Researcher: The target is a dienelactone hydrolase family protein from Alphaproteobacteria, possibly a single domain of it. The site takes in a strand, nearby helices and several loops.

Target sequence: MPAERGWHAAIPVLILVGGADDWTGAEPCRGLAEAARAEGSPVELVVYPGAYHDFDAPNLPVRERRGLAYTVNQDGVAHVGTDPAAREDALRRVPAFLGR

Starting nanobody: QVQLQESGGGLVQAGGSLRLSCAASGTIFSIDYSGWYRQAPGKERELVAGIYSGGTTKYADSVKGRFTISRDNAKNTVYLQMNSLKPEDTAVYYCAVGEGSRGSSIVFAGYWGQGTQVTVSS

The predicted pose of the binder on its target:
Amino acid sequence: MPAERGWHAAIPVLILVGGADDWTGAEPCRGLAEAARAEGSPVELVVYPGAYHDFDAPNLPVRERRGLAYTVNQDGVAHVGTDPAAREDALRRVPAFLGR
Amino acid sequence: QVQLQESGGGLVQAGGSLRLSCAASGTIFSIDYSGWYRQAPGKERELVAGIYSGGTTKYADSVKGRFTISRDNAKNTVYLQMNSLKPEDTAVYYCAVGEGSRGSSIVFAGYWGQGTQVTVSS
């Protein structure tokens, strides 16, 4: 959803995404951040290298999902699972961001 | 967008209990994080308690063992049960949420309630 025209620019946004996310992908998030910033929205984007989709799950071993309708590689295959370092950062960063 | 309504504040004697509620309404896709914050006069706003959609919770050291955050997903409502209240807990309590987009771990900020006053008399 590219900055949805009419999106309220006064709302600060934090975007956290896995850099290896092969389901939704980091590139759409970069595009969203660029579009939001162009409209004056305060946006913070954090990309966690090596992390997949659902990286902030508490204890989800990394696994492959198949048969997905849309994936980055257009092959219906993506990975999900916890990235412990990324999760630890997210658990600290989100409450701090909202508290500002 | 998301609209938040806090309730449950008031005047209570030290040692007493209150339960704060934060009901979220409006166009909501997913709420990944909800948190309670407080600000006493002349002090910085501080995190009191937070809860993630997966159930993980965090608490300020000053409230551990006395306060409990919980969430009712069917009602899009987050609660703060405050027991063994102390005069030091006197503050305006604010609810904040981070809404996620489908298929990603995106947190939106800026959804804050108006606040509810909690006053604990000694």

Modeller: Every structure and binding outcome here is predicted rather than measured. Numbering runs sequentially along each chain, without an antibody scheme.

Researcher: The first step is Tyr52→Val, in the binder's CDR2. What happens?

Modeller: Predicted affinity falls, so the start remains the running best. A large aromatic becomes a small branched side chain, but neither design is placed reliably on the target, so contacts cannot explain the loss.

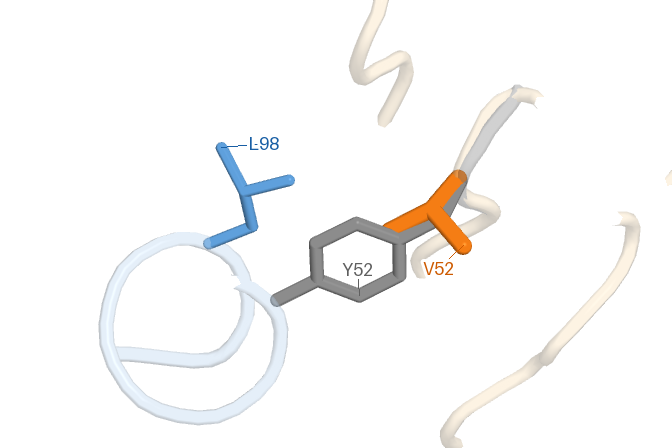
Tyr52→Val near target Leu98, with the old binder laid onto the new pose: old side chain gray, new one orange, target residues blue. Here and below, any dashes link polar atoms that lie close in one sampled model; the discussion ignores those that don't recur across predictions.

Researcher: What about Ala109→Arg, in CDR3?

Modeller: That brings a predicted gain and becomes the running best. The binder now has a credible pose, with Arg109 against target Ile11. Arginine's long hydrocarbon stem may reach a nonpolar surface that alanine cannot.

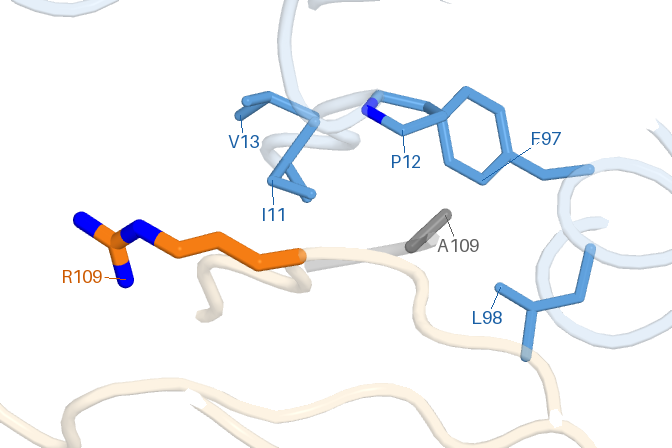
Ala109→Arg with target Ile11, Pro12, Val13, Phe97 and Leu98.

Researcher: And Tyr52→Phe with Phe108→Tyr, in CDR2 and CDR3?

Modeller: Predicted affinity rises, and both are kept. Phe52 gives up tyrosine's hydrogen bond to the target's Leu91 backbone but still lies against Leu91, Val94 and Pro95, suggesting that this helical patch mainly needs the ring. Tyr108, like the phenylalanine, pairs its backbone with target Leu14 and touches Leu14 and Val94. The contacts do not show which mutation helps.

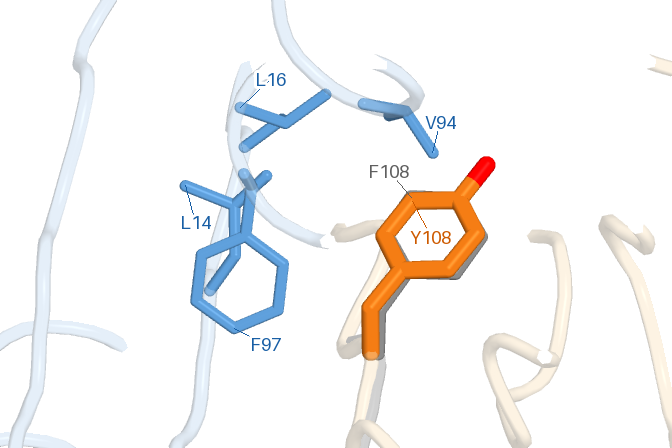
Phe108→Tyr with target Leu14, Leu16, Val94 and Phe97.

Researcher: How does Lys58→Tyr in CDR2 fare with Arg109→Pro?

Modeller: Predicted affinity falls sharply. Lys58 had touched target Leu91 and hydrogen-bonded to its backbone, while Arg109 only grazed target Ile11, Pro12 and Val13. The variant has no dependable pose. Proline may constrain CDR3 badly, or the lysine's bond may be missed.

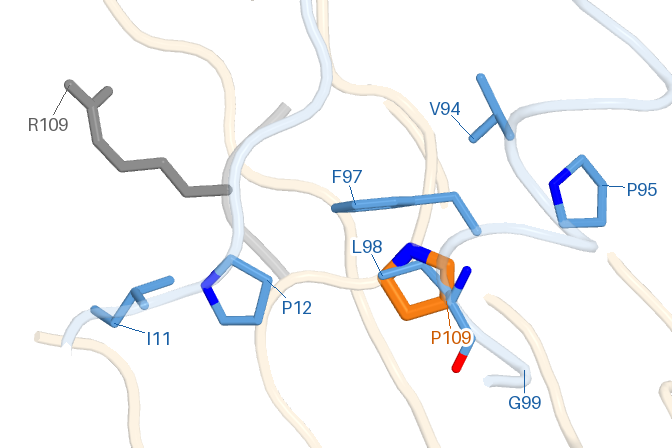
Arg109→Pro laid onto the earlier pose, near target Ile11, Pro12, Phe97 and Leu98.

Researcher: What do Arg102→Leu and Gly103→Val do in CDR3?

Modeller: They cause a large predicted loss. Arg102's salt bridge to target Asp56 disappears, and leucine finds no lasting partner. Gly103 had brushed target His53 and Asp54, whereas valine brushes only His53. The binder also moves, separating Ser104 from target Thr24 and Ser105 from target Val17, and breaking Ile106's backbone bond to target Leu16. Lost charge and lost flexibility are both plausible causes.

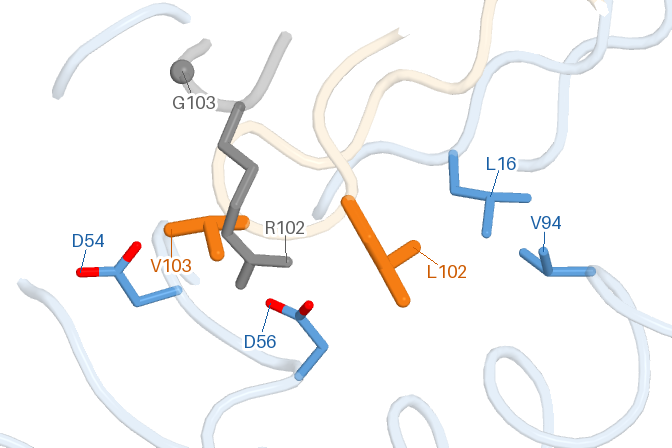
Gly103→Val and Arg102→Leu, with the old binder laid onto the new pose, near target Leu16, Asp54, Asp56 and Val94.

Researcher: Suppose Arg102→Leu comes with Tyr108→Arg instead.

Modeller: Predicted affinity falls. The salt bridge is again absent, and Arg108 trades tyrosine's hold on target Leu14 and Val94 for glancing contact with Ile11, Pro12, Val13 and Leu98, nonpolar surroundings that probably suit a charge poorly. The pose shifts, so Ser105 replaces Ile106 as backbone partner of target Leu16, and Val107 pairs with target Leu14.

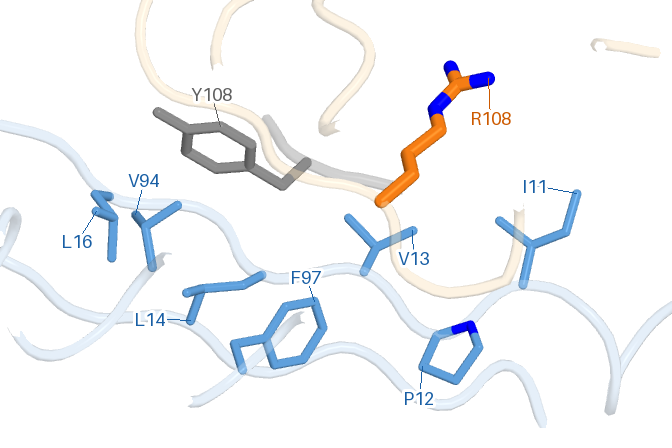
Tyr108→Arg with target Ile11, Pro12, Val13, Leu14 and Val94.

Researcher: What follows from Phe52→Val and Arg102→His?

Modeller: A large predicted loss, with no trustworthy placement of the binder. Valine probably covers target Leu91, Val94 and Pro95 less well than the ring did. Histidine, shorter and mostly neutral, is an unlikely substitute in the salt bridge to target Asp56. Either could be responsible.

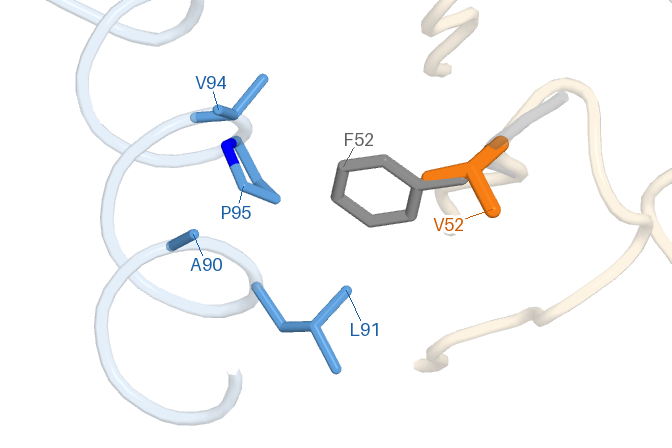
Phe52→Val laid onto the earlier pose, with target Ala90, Leu91, Val94 and Pro95.

Researcher: And Phe52→Leu with Val107→Leu in CDR3?

Modeller: Predicted affinity falls steeply. Phe52 had rested on the target's helical patch and Val107 on target Ile15, but now the pose is uncertain. Both positions stay hydrophobic, which suggests that shape matters at one or both.

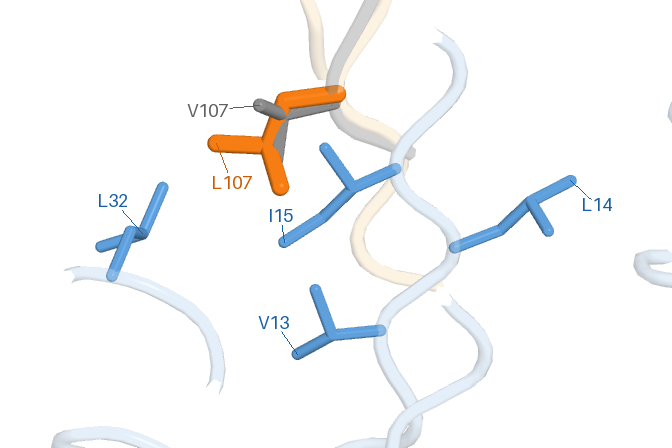
Val107→Leu with target Val13, Leu14, Ile15 and Leu32.

Researcher: What about Ile106→Ser and Arg109→Trp, both in CDR3?

Modeller: The predicted loss is large, and no convincing pose emerges. Ile106 had bonded to the target's Leu16 backbone and leaned on Phe55 and Asp56. Serine removes that nonpolar bulk, while tryptophan adds a rigid ring where arginine only skimmed the target. Their effects cannot be separated.

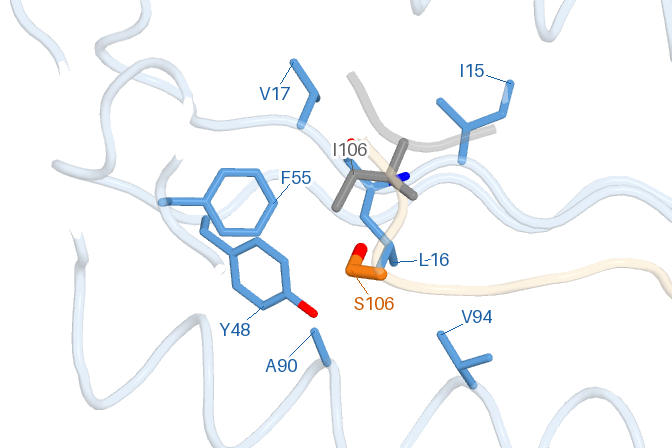
Ile106→Ser laid onto the earlier pose, with target Ile15, Leu16, Val17 and Phe55.

Researcher: How do Ser104→Val and Ser105→Val fare in the same loop?

Modeller: Predicted affinity rises, giving a new running best. Ser104 had hydrogen-bonded to target Thr24 and, through its backbone, His53; Val104 instead nestles against target Val17, Thr24 and Cys29. Position 105 moves from target Val17 to Leu16, touching it and pairing with its backbone.

The loop changes register. Ile106 releases target Leu16 and Asp56, Val107 leaves target Ile15 to pair with Leu14, and Gly103 bonds to target Asp54. Valine favors extended backbones, which may support this pairing enough to offset binder Asp32 approaching the like charge of target Asp56.

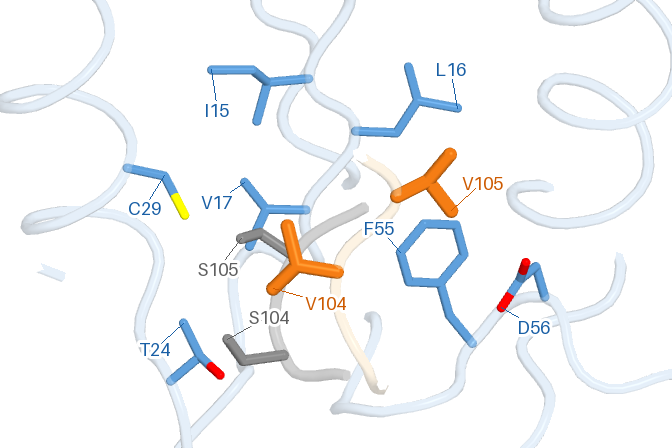
Ser104→Val and Ser105→Val with target Leu16, Val17, Thr24 and Cys29.

Researcher: What does Gly98→Val do in CDR3?

Modeller: Predicted affinity falls sharply. Valine presses on target Leu98, which glycine hardly reached, and binder Asp32 is no longer close to target Asp56. However, Arg109 loses the packing and hydrogen bond it now has with target Phe97 in the running best. The added bulk may disturb the loop in this sequence.

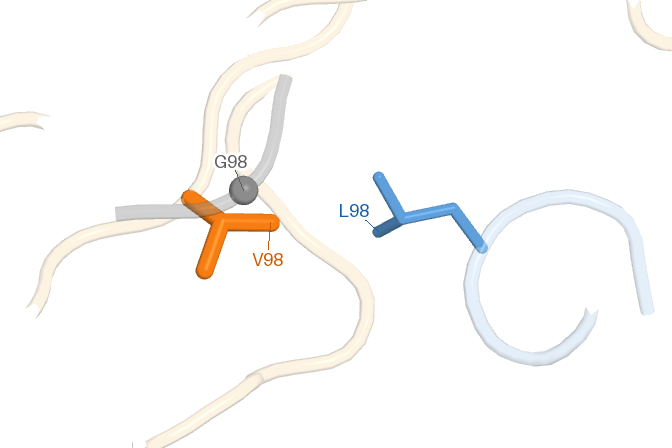
Gly98→Val beside target Leu98.

Researcher: And Tyr33→Ile in CDR1, with Gly103→Ala?

Modeller: That is a large predicted loss. Ile33 retains tyrosine's contacts with target Val94 and Leu98 but misses Pro95. Ala103 touches target Thr24 and His53 in place of glycine's backbone bonding to Asp54, and Arg109's bond to target Phe97 goes too. Glycine may permit a bend that alanine resists, though the missing ring could also matter.

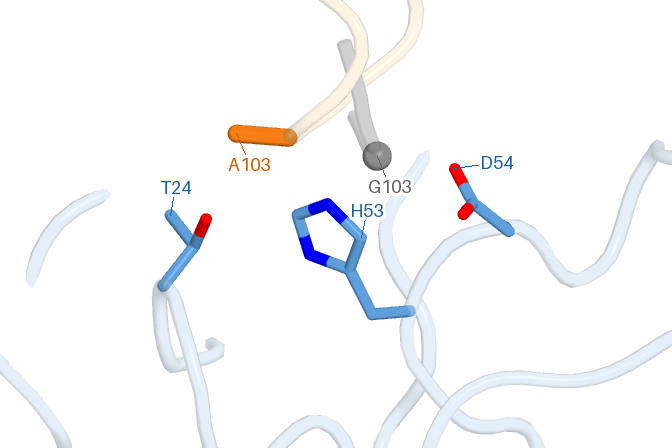
Gly103→Ala with target Thr24, His53 and Asp54.

Researcher: What if Gly98→Val is combined with Tyr111→Arg, also in CDR3?

Modeller: The pair yields a predicted gain and is carried forward. Val98 again sits against target Leu98, Val105 picks up target Asp56, and framework Trp112 loses target Gly99. Since Val98 alone gave a loss on the same background, the mutation at 111 makes the difference. Neither tyrosine nor arginine there contacts the target steadily, so the contacts leave this unexplained.

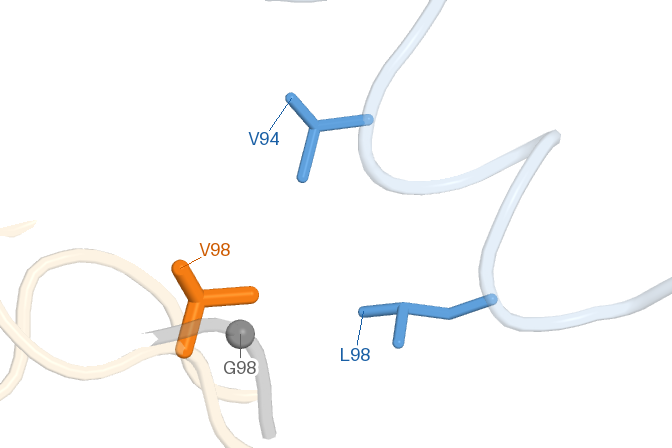
Gly98→Val with target Val94 and Leu98.

Researcher: Back in CDR2, what about Phe52→Trp and Gly54→Tyr?

Modeller: Predicted affinity rises, and both join the running best. Trp52 covers target Leu91 and Pro95, as phenylalanine did. Gly54 had scarcely reached target Pro58; tyrosine lies against it and hydrogen-bonds to the backbone of target Asp56, although Val105 loses its own contact there. More aromatic surface plausibly helps, but neither mutation is tested alone.

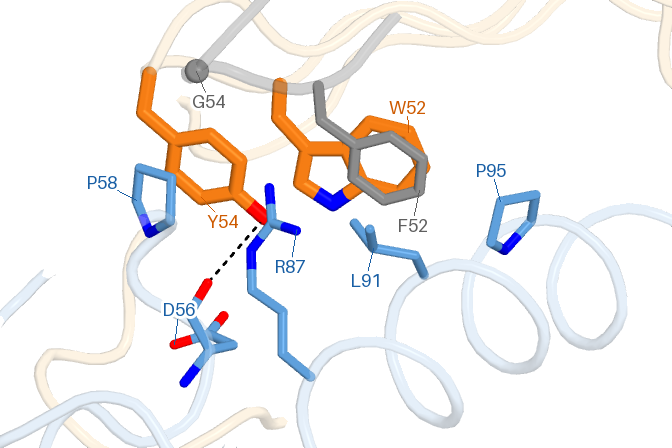
Phe52→Trp and Gly54→Tyr with target Asp56, Pro58, Arg87, Leu91 and Pro95.

Researcher: What comes of Val104→Ser with Val105→Thr?

Modeller: A predicted loss. Ser104 keeps target Val17 but loses Thr24, while Thr105 preserves the packing and backbone bond with target Leu16. Elsewhere, Tyr54's bond to target Asp56, Gly103's pairing with target Asp54 and Val98's contact with target Leu98 disappear. New contacts with target Ala57 and Leu32 apparently do not compensate. This stretch seems to prefer nonpolar side chains.

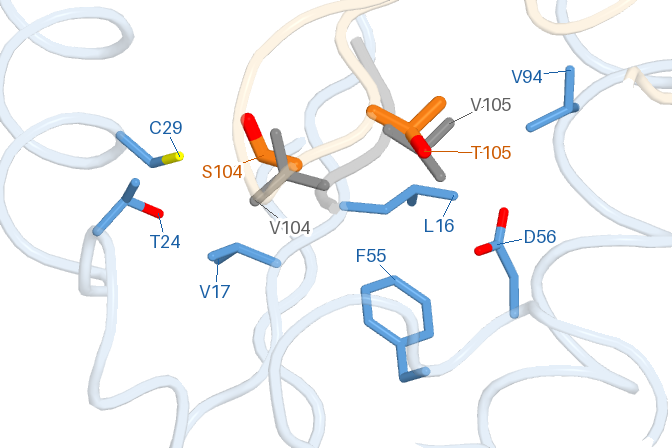
Val105→Thr and Val104→Ser with target Leu16, Val17, Thr24 and Cys29.

Researcher: And Gly103→Asn with Arg109→Glu?

Modeller: Predicted affinity falls a long way. Asn103 rests on target His53 and forfeits the bonding to Asp54. Arg109 had bonded to the backbones of target Pro12 and Phe97, touching both along with Leu98 and Arg100; glutamate merely touches Pro12. It forms no salt bridge with target Arg100, although the charge reversal removes a possible repulsion. Binder Tyr54, Ala96 and Val104 also lose interactions, so the disturbance appears widespread.

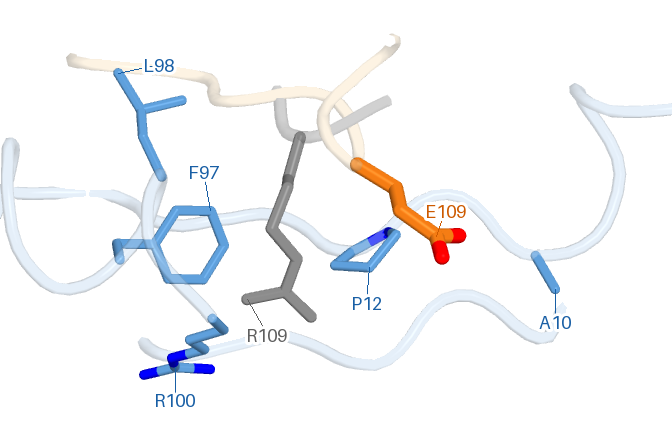
Arg109→Glu with target Pro12, Phe97, Leu98 and Arg100.

Researcher: How does Val104→Tyr do by itself?

Modeller: It gives a predicted loss. Tyrosine keeps target Val17 but exchanges Thr24 for Cys29, and Ile106 gains contact with target Ile15. The contacts offer no clear cause, though a compact side chain may fit better here.

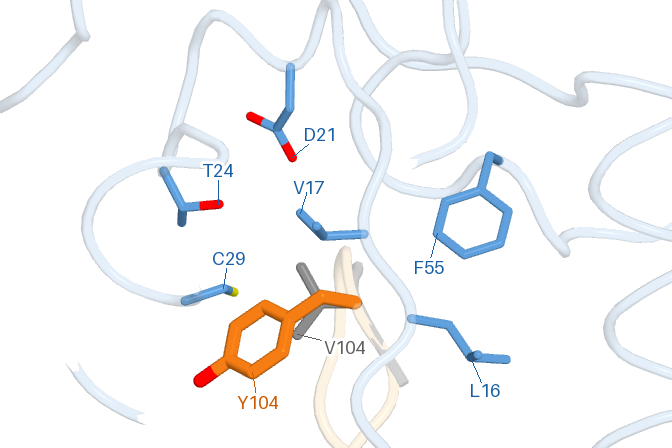
Val104→Tyr with target Val17, Asp21, Thr24 and Cys29.

Researcher: What about Ala96→Tyr and Tyr108→Val in CDR3?

Modeller: Predicted affinity falls heavily. Position 96 touches target Leu98 either way, while Val108 keeps target Ile11 but loses Val13. Val107 also stops packing against target Leu14, though Val104 gains target Cys29. Thinner coverage of the strand or crowding at 96 could be the reason.

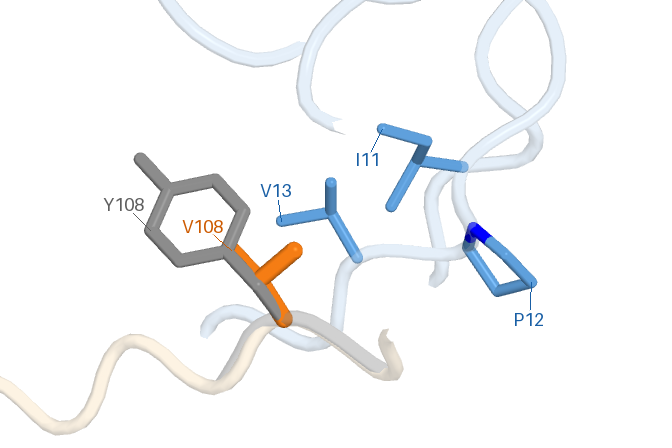
Tyr108→Val with target Ile11, Pro12 and Val13.

Researcher: And Arg109→Lys with Arg111→Gln?

Modeller: Predicted affinity is about level, so the running best stands. Lys109 retains the backbone pairing with target Pro12 and contact with Pro12, Phe97 and Arg100. It loses target Leu98 and bonds to the backbone of Arg100 instead of Phe97. Gln111 just grazes target Glu4, where arginine had no steady partner. Lysine's similarly long, positive side chain probably does much the same job at 109.

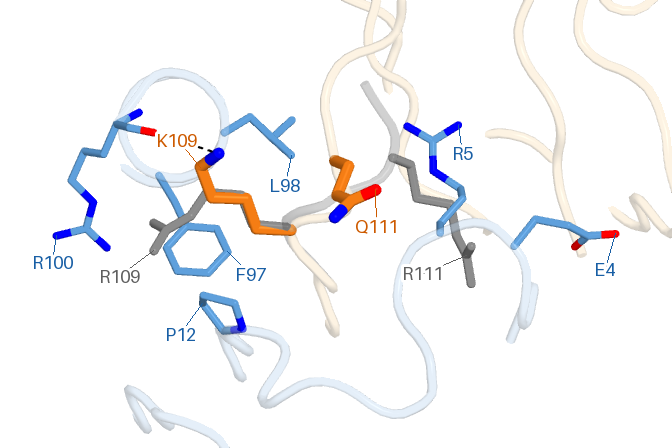
Arg109→Lys and Arg111→Gln with target Glu4, Pro12, Phe97 and Arg100.

Researcher: Which design is best overall?

Modeller: The one carrying Tyr52→Trp, Gly54→Tyr, Gly98→Val, Ser104→Val, Ser105→Val, Phe108→Tyr, Ala109→Arg and Tyr111→Arg. It shows a large predicted gain over the start, with a confidently modelled interface.

Its sequence: QVQLQESGGGLVQAGGSLRLSCAASGTIFSIDYSGWYRQAPGKERELVAGIWSYGTTKYADSVKGRFTISRDNAKNTVYLQMNSLKPEDTAVYYCAVVEGSRGVVIVYRGRWGQGTQVTVSS

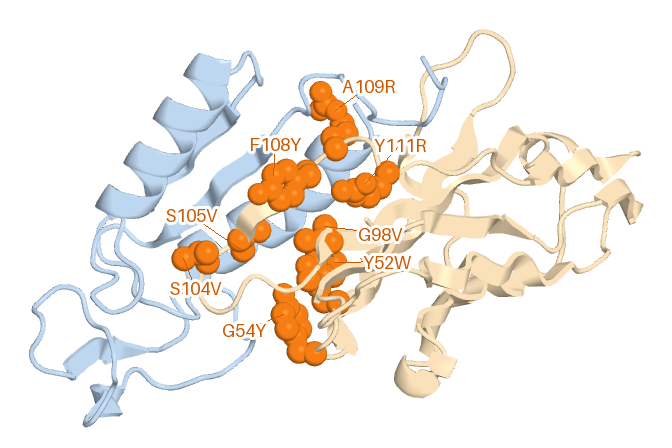
The whole final complex, with the target pale blue, the binder pale orange and side chains that differ from the start as orange spheres.

Researcher: So what does this target want from a binder?

Modeller: The predictions favor a CDR3 that runs along the target's strand, with binder Val105, Val107 and Arg109 pairing backbones with target Leu16, Leu14 and Pro12. They favor compact nonpolar side chains at 104 and 105, glycine at 103, an aromatic at 108 and a long, positive residue at 109.

On the target's helical patch from Leu91 to Leu98, they favor hydrophobic cover from binder Tyr33, Trp52 and framework Tyr37, Leu47 and Trp112. Around it, binder Tyr54, Thr56 and Lys58 supply hydrogen bonds to target Asp56, Arg87 and Leu91 respectively.

They disfavor aliphatic residues at 52, tyrosine at 104, replacing Gly103, proline, tryptophan or glutamate at 109, and Val98 while Tyr111 remains. Many of these preferences come from paired mutations, so they are firmer for the combinations than for any single residue.